User: The target is an ADF-H domain-containing protein from Saccharomycetales.

Target sequence: MSLYTFADTTRQTINKFRFASARAKNPQALILKIAKTDQVISIDPFDDDTLIISSIDDLRETLPENAPRLVLLSYPHVLPDGRLTAPYVMLYFRPPTASQTLLMSYAGAVELIRNESNVSRVIEFEDEDDLDDIEALLF

Starting minibinder: MSLALRIRITKRKIQSLEESLKELYEEAAKYDDGDDSEAGKKRRAAFENARKLLETALKKKQRDLERLQ

Predicted structure:
């Protein structure tokens, strides 16, 4: 039995994101957070009216300074041979300023959320500035 | 992202960093600064490392907020 639960509509939102992001021509990101007190998984929205983050720069700015996050990312790009592809991955943001308790909580949820979201890979990073070279993380 | 949203996000980050520093000092106050055991040395080293990271991040975010306003 999992120690985690998904907040209302969160699984539906993850599923809708997978399909909608596959049709987008720009990066699409959905940030997931886990409540410290009860381990409830929910969406950390871009703003009051918008769940999905539509650029890497906005993702970098939206990530918290001293807490971890799990991010579902669709990253459309053109390969060197001209083919278009869109990797669909999970980024595990684990900043050094985050508490060990939160880091353990997020690490424990990685496989559950990987299975729920159907991402192809999980990529860890510690510094939001690594997103300035996102393709080095992905390729 | 709008300027208003960017300012609100930056203020929240500053507040979160200030709270983490407060918690760090409160935890450190529970222990004797003069404890020369290996455990005492490790606690002081861990405190200094965490403090430096949090203060550096806080100063950066405070400068970011100044530039936005």
């Amino acid at each position: 039995m999992s120690l985690y639960t998904f907040a209302d509509t969160t699984r539906q939102t993850i599923n809708k994101f997978r399909f909608a992001s596959a049709r987008a021509k720009n990066p699409q990101a959905l940030i997931l957070k886990i409540a410290k007190t009860d381990q409830v998984i929910s969406i950390d929205p871009f703003d009051d009216d918008t769940l999905i983050i539509s650029s890497i720069d906005d993702l970098r700015e939206t990530l918290p300074e001293n807490a971890p996050r799990l991010v579902l990312l669709s990253y459309p790009h053109v390969l060197p041979d001209g083919r278009l592809t869109a990797p669909y991955v999970m980024l595990y943001f684990r900043p050094p300023t985050a508490s060990q308790t939160l880091l353990m909580s997020y690490a424990g949820a990685v496989e559950l959320i990987r299975n729920e979201s159907n991402v192809s890979r999980v990529i860890e990073f510690e510094d939001e500035d690594d997103l300035d070279d996102i393709e080095a993380l992905l390729f | 992202m709008s300027l208003a949203l960017r300012i609100r996000i930056t203020k929240r980050k500053i507040q979160s960093l200030e709270e983490s520093l407060k918690e760090l000092y409160e935890e450190a106050a529970k222990y004797d600064d003069g404890d020369d055991s290996e455990a005492g040395k490790k606690r002081r080293a861990a405190f200094e490392n965490a403090r430096k990271l949090l203060e550096t991040a806080l100063k950066k975010k405070q400068r970011d907020l100044e530039r936005l306003q």

Model: All structures and effects described here come from computation, not from experiment.

User: The first candidate changes the binder's R to G at position 6 and L to Y at position 53. R6, in helix 1, forms a salt bridge with target E61, and L53, in helix 2, rests against target P96. How does it fare?

Model: It scores far below the baseline, the best design so far, and has no reliable pose. Glycine may loosen the helix, or tyrosine may crowd the proline, but their effects cannot be separated.

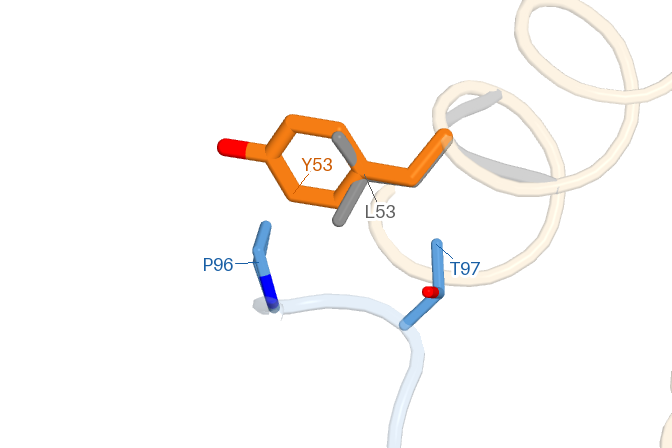
L to Y at position 53, overlaid on the earlier pose near P96 and T97, with the old side chain gray, the new one orange and target residues blue. Only one of the repeated predictions is pictured each time, with dashes for its possible hydrogen bonds; a bond that most other predictions lack is treated as absent in the text.

User: What about L to F at position 5 with L to Q at position 17? In helix 1, L5 lies against target F46 and D47, and L17 against target E65 and N66.

Model: The pair is expected to reduce affinity sharply. The binder's placement becomes uncertain, perhaps because one or both sites depend on leucine's shape.

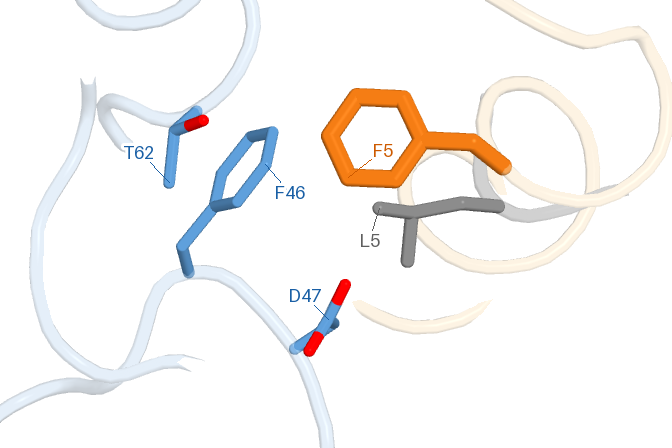
L to F at position 5, with target F46, D47 and T62.

User: Binder S16 hydrogen-bonds to target N66 through both backbone and side chain. What does S to T at position 16 do?

Model: It comes out far behind in the prediction, with no dependable pose. Threonine keeps the hydroxyl, but its extra methyl may disturb a close fit or the helix itself.

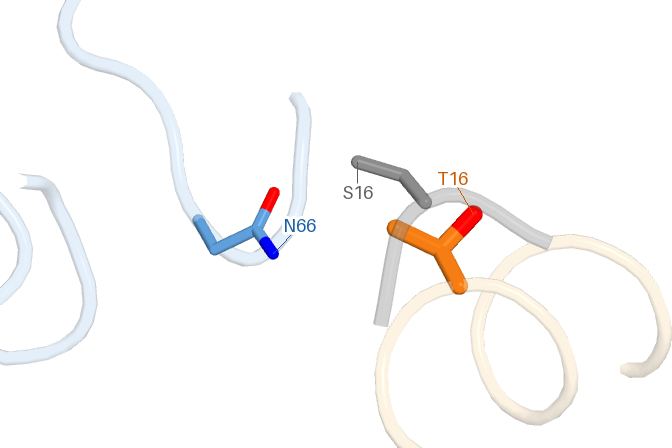
S to T at position 16, beside target N66.

User: And R to Y at position 8, where the arginine only grazes target D48?

Model: That is predicted to be very harmful. Tyrosine makes no lasting contact. Losing a positive charge near an acidic loop may matter, though so faint a contact hardly explains the size of the drop.

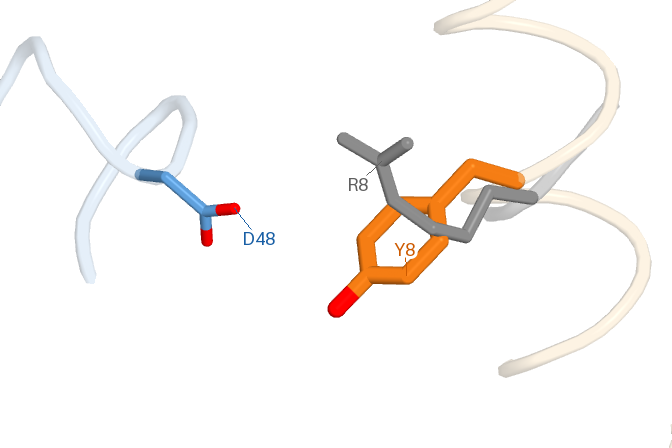
R to Y at position 8, near target D48.

User: In helix 2, take K to M at position 61 and D to E at position 64. Binder K61 packs and forms a salt bridge with target E65, while binder D64 has no stable partner.

Model: This candidate scores above the baseline and replaces it. M61 still lies against E65, and binder E64 stays unengaged. Salt bridges appear elsewhere, from binder R8 to target D47 and binder K60 to target E128. Nonpolar packing may suffice at position 61, but neither substitution can take the credit alone.

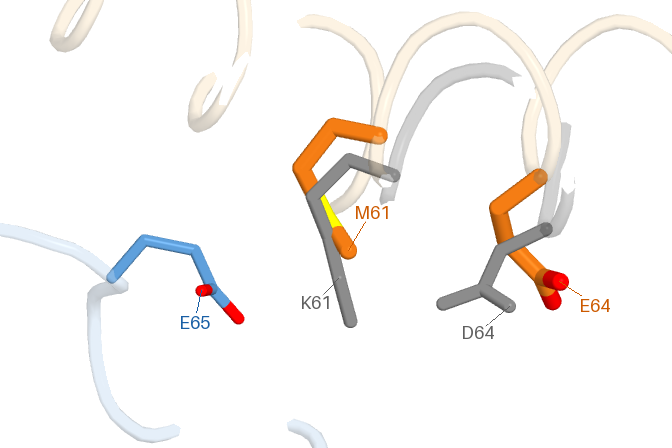
K to M at position 61 and D to E at position 64, with target E65.

User: How about M to P at position 1 with S to Y at position 16? M1, just before helix 1, nestles against target F46, D58 and E61, and S16 bonds to target N66.

Model: The prediction puts this far behind, without a credible pose. Proline lacks methionine's reach, and tyrosine may be too large for serine's place. Either could be responsible.

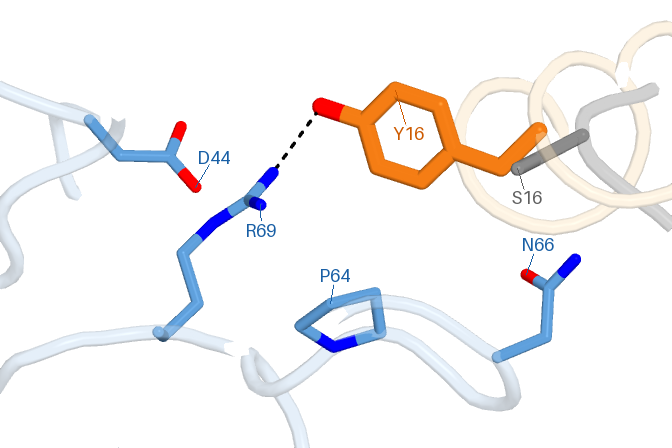
S to Y at position 16, among target D44, P64, N66 and R69.

User: What if L goes to R at position 5 alone, where leucine meets target F46 and D47?

Model: It is expected to reduce affinity. Arginine touches both residues and adds a hydrogen bond to the F46 backbone, but binder R8 loses its bridge to D47. Leucine probably suits the aromatic neighbor better.

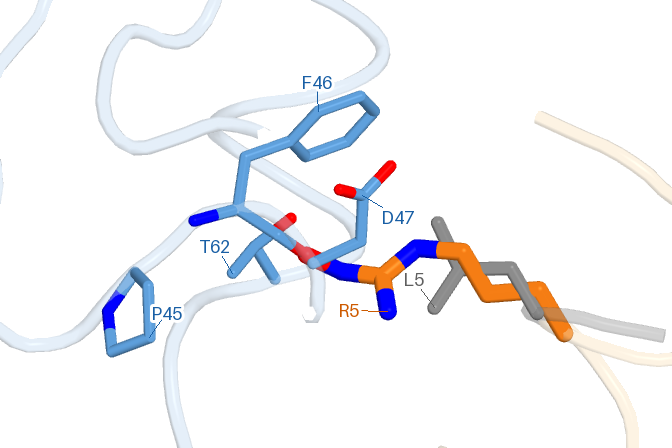
L to R at position 5, with target P45, F46, D47 and T62.

User: Binder E23, in helix 1, forms a salt bridge with target K36. What happens with E to D at position 23?

Model: It scores about level with the baseline, which stays. The shorter aspartate loses the contact, suggesting that this bridge contributes little.

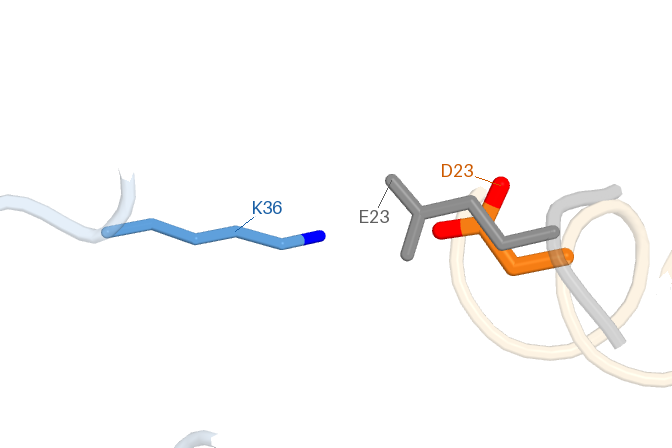
E to D at position 23, near target K36.

User: And M to Q at position 1, the residue lying against target F46, D58 and E61?

Model: The candidate falls far below the baseline and has no convincing pose. Glutamine is similar in length but polar, so methionine's hydrophobic contact with F46 is probably important.

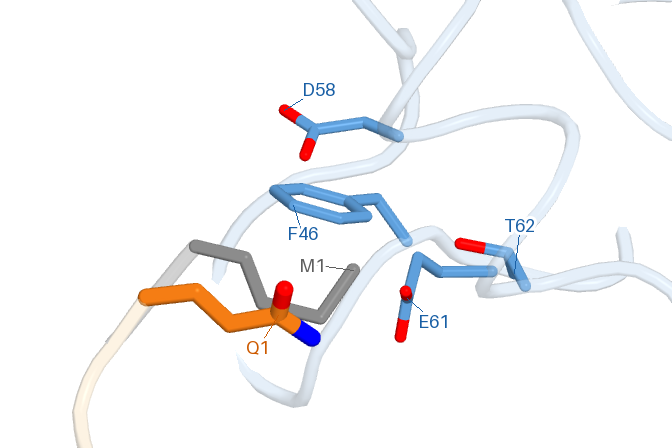
M to Q at position 1, with target F46, D58, E61 and T62.

User: What about R to L at position 6, which currently pairs with target E61?

Model: It is predicted to be harmless, though no gain, so R6 stays. Leucine rests against E61, and binder R8's bridge to target D47 disappears. Neither salt bridge seems essential, so the earlier glycine candidate probably suffers from more than a lost charge.

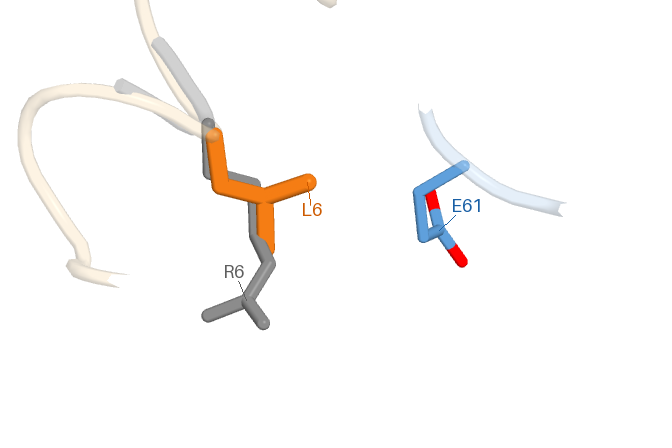
R to L at position 6, beside target E61.

User: Consider L to E at position 5 with I to L at position 9. L5 contacts target F46 and D47, while I9 just brushes target E61 and T62.

Model: Together they come out behind in the prediction. Binder E5 puts a negative charge near D47, and L9 only skims E61. Binder M1 loses target D58, and binder R8 loses its D47 bridge. Repulsion is a plausible cause, although position 9 may contribute.

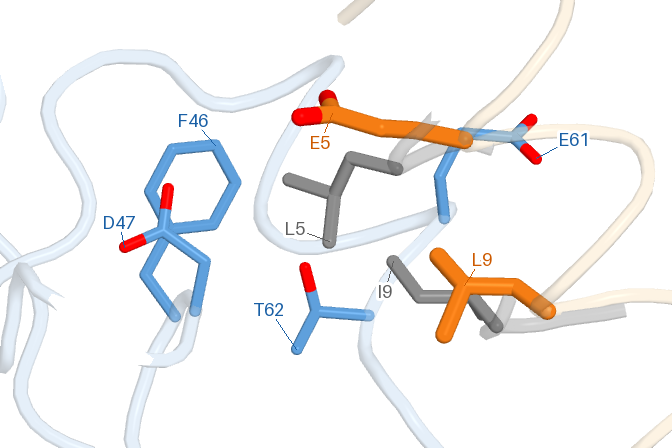
L to E at position 5 and I to L at position 9, with target F46, D47, E61 and T62.

User: Binder R44, in helix 2, has no regular contact with the target. What does R to K at position 44 do?

Model: Predicted affinity is essentially unchanged, and the baseline stands. Lysine keeps the charge and likewise stays clear of the target.

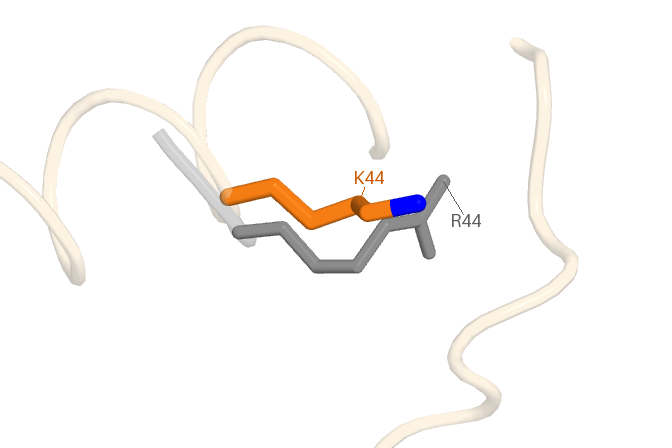
R to K at position 44, with no target residue near enough to show.

User: How does L to V at position 17 fare, given leucine's contacts with target E65 and N66?

Model: It scores below the baseline. Valine reaches only N66, while binder M1 and K13 lose their packing against target E61 and E65, respectively. The shorter side chain may let helix 1 sit less snugly.

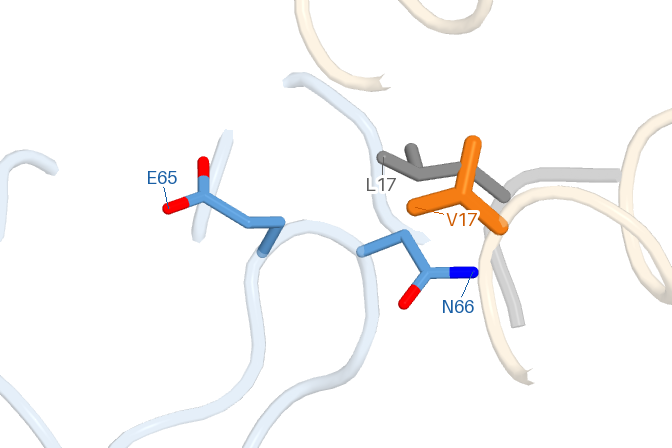
L to V at position 17, with target E65 and N66.

User: What about K to Q at position 13 with L to I at position 54? Binder K13 hydrogen-bonds to the backbone of target E61 and L63 and leans on E65. Binder L54 lightly touches target N66 and T97.

Model: A large loss of affinity is expected. Q13 bonds to the backbone of L63 and E65 instead, packing against target P64 and E65. I54 loses contact, and binder R8's bridge to target D47 goes. Lysine's charge may suit those backbone carbonyls better, but the two effects are entangled.

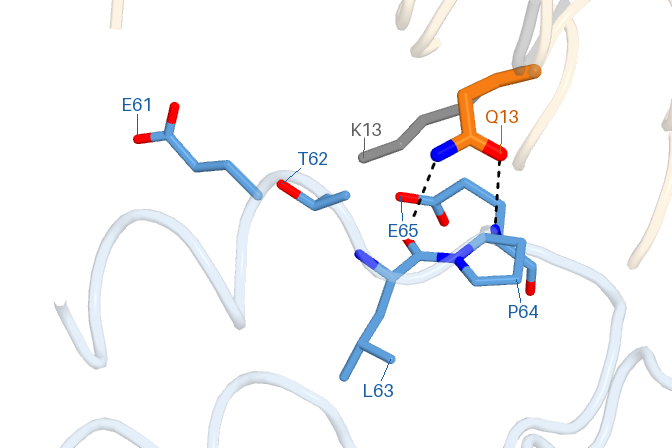
K to Q at position 13, along target E61, T62, L63, P64 and E65.

User: Binder S20, in helix 1, hydrogen-bonds to target N66. What about S to D at position 20?

Model: This is expected to enhance affinity, and it becomes the baseline. Aspartate keeps the bond to N66. A carboxylate may accept it more strongly, though the contacts alone do not explain the gain.

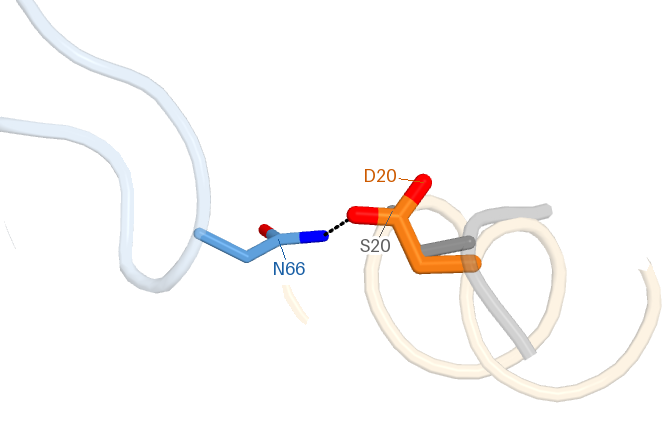
S to D at position 20, beside target N66.

User: And K to Y at position 60, where the lysine forms a salt bridge with target E128?

Model: It is predicted to be highly harmful, leaving no trustworthy pose. A bulky, neutral ring probably fits this acidic spot poorly.

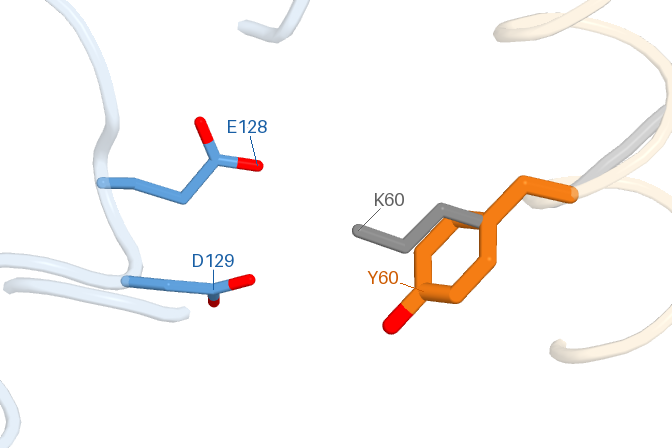
K to Y at position 60, overlaid on the earlier pose near target E128 and D129.

User: What does L to R at position 17 do, where leucine sits against target E65 and N66?

Model: It ends up far behind in the prediction, with its pose unresolved. Despite the nearby glutamate, the site seems to favor leucine's nonpolar shape over a long, charged side chain.

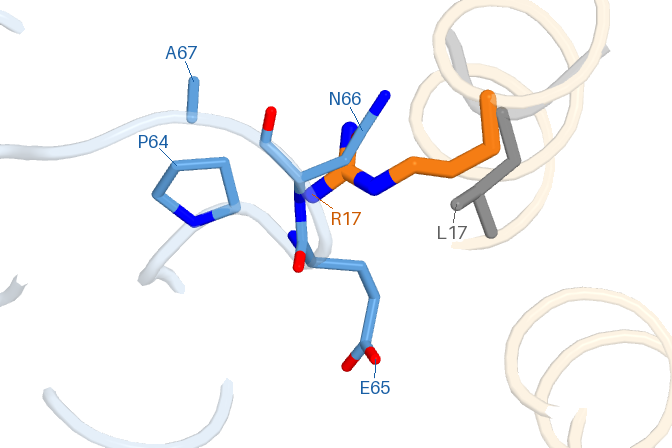
L to R at position 17, overlaid on the earlier pose near target P64, E65, N66 and A67.

User: Which design is best overall, and what does this target want?

Model: The best carries D20, M61 and E64, and scores far above the start with a confidently predicted interface.

Final sequence: MSLALRIRITKRKIQSLEEDLKELYEEAAKYDDGDDSEAGKKRRAAFENARKLLETALKKMQRELERLQ

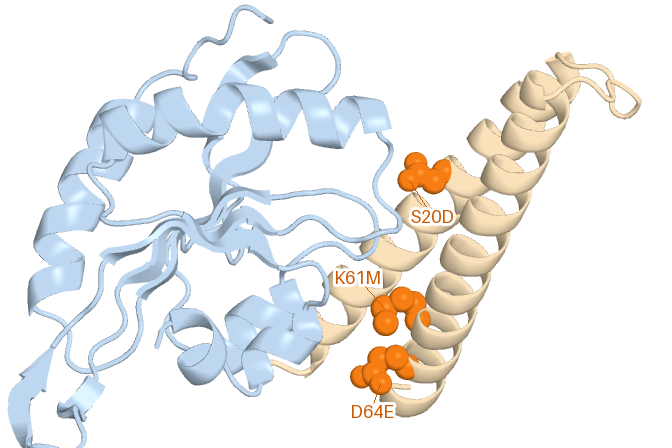
The whole final complex, with the target pale blue, the binder pale orange and the changed side chains as orange spheres.

The predictions favor hydrophobic binder residues M1 and L5 against target F46, and L17 against target E65 and N66. N66 also takes hydrogen bonds from a small serine at binder position 16 and an aspartate at 20. Binder M61 packs against E65, although its benefit appears only together with binder E64.

Positive side chains seem worth keeping at binder R8, which now bridges to target D48, at K60, facing target E128, and, less certainly, at K13, along the target backbone. Binder positions 6, 23 and 44 tolerate L, D and K, respectively.

The predictions argue against a polar residue at binder position 1, charge at 5, extra bulk at 16, shorter or charged side chains at 17, and tyrosine at 8 or 60.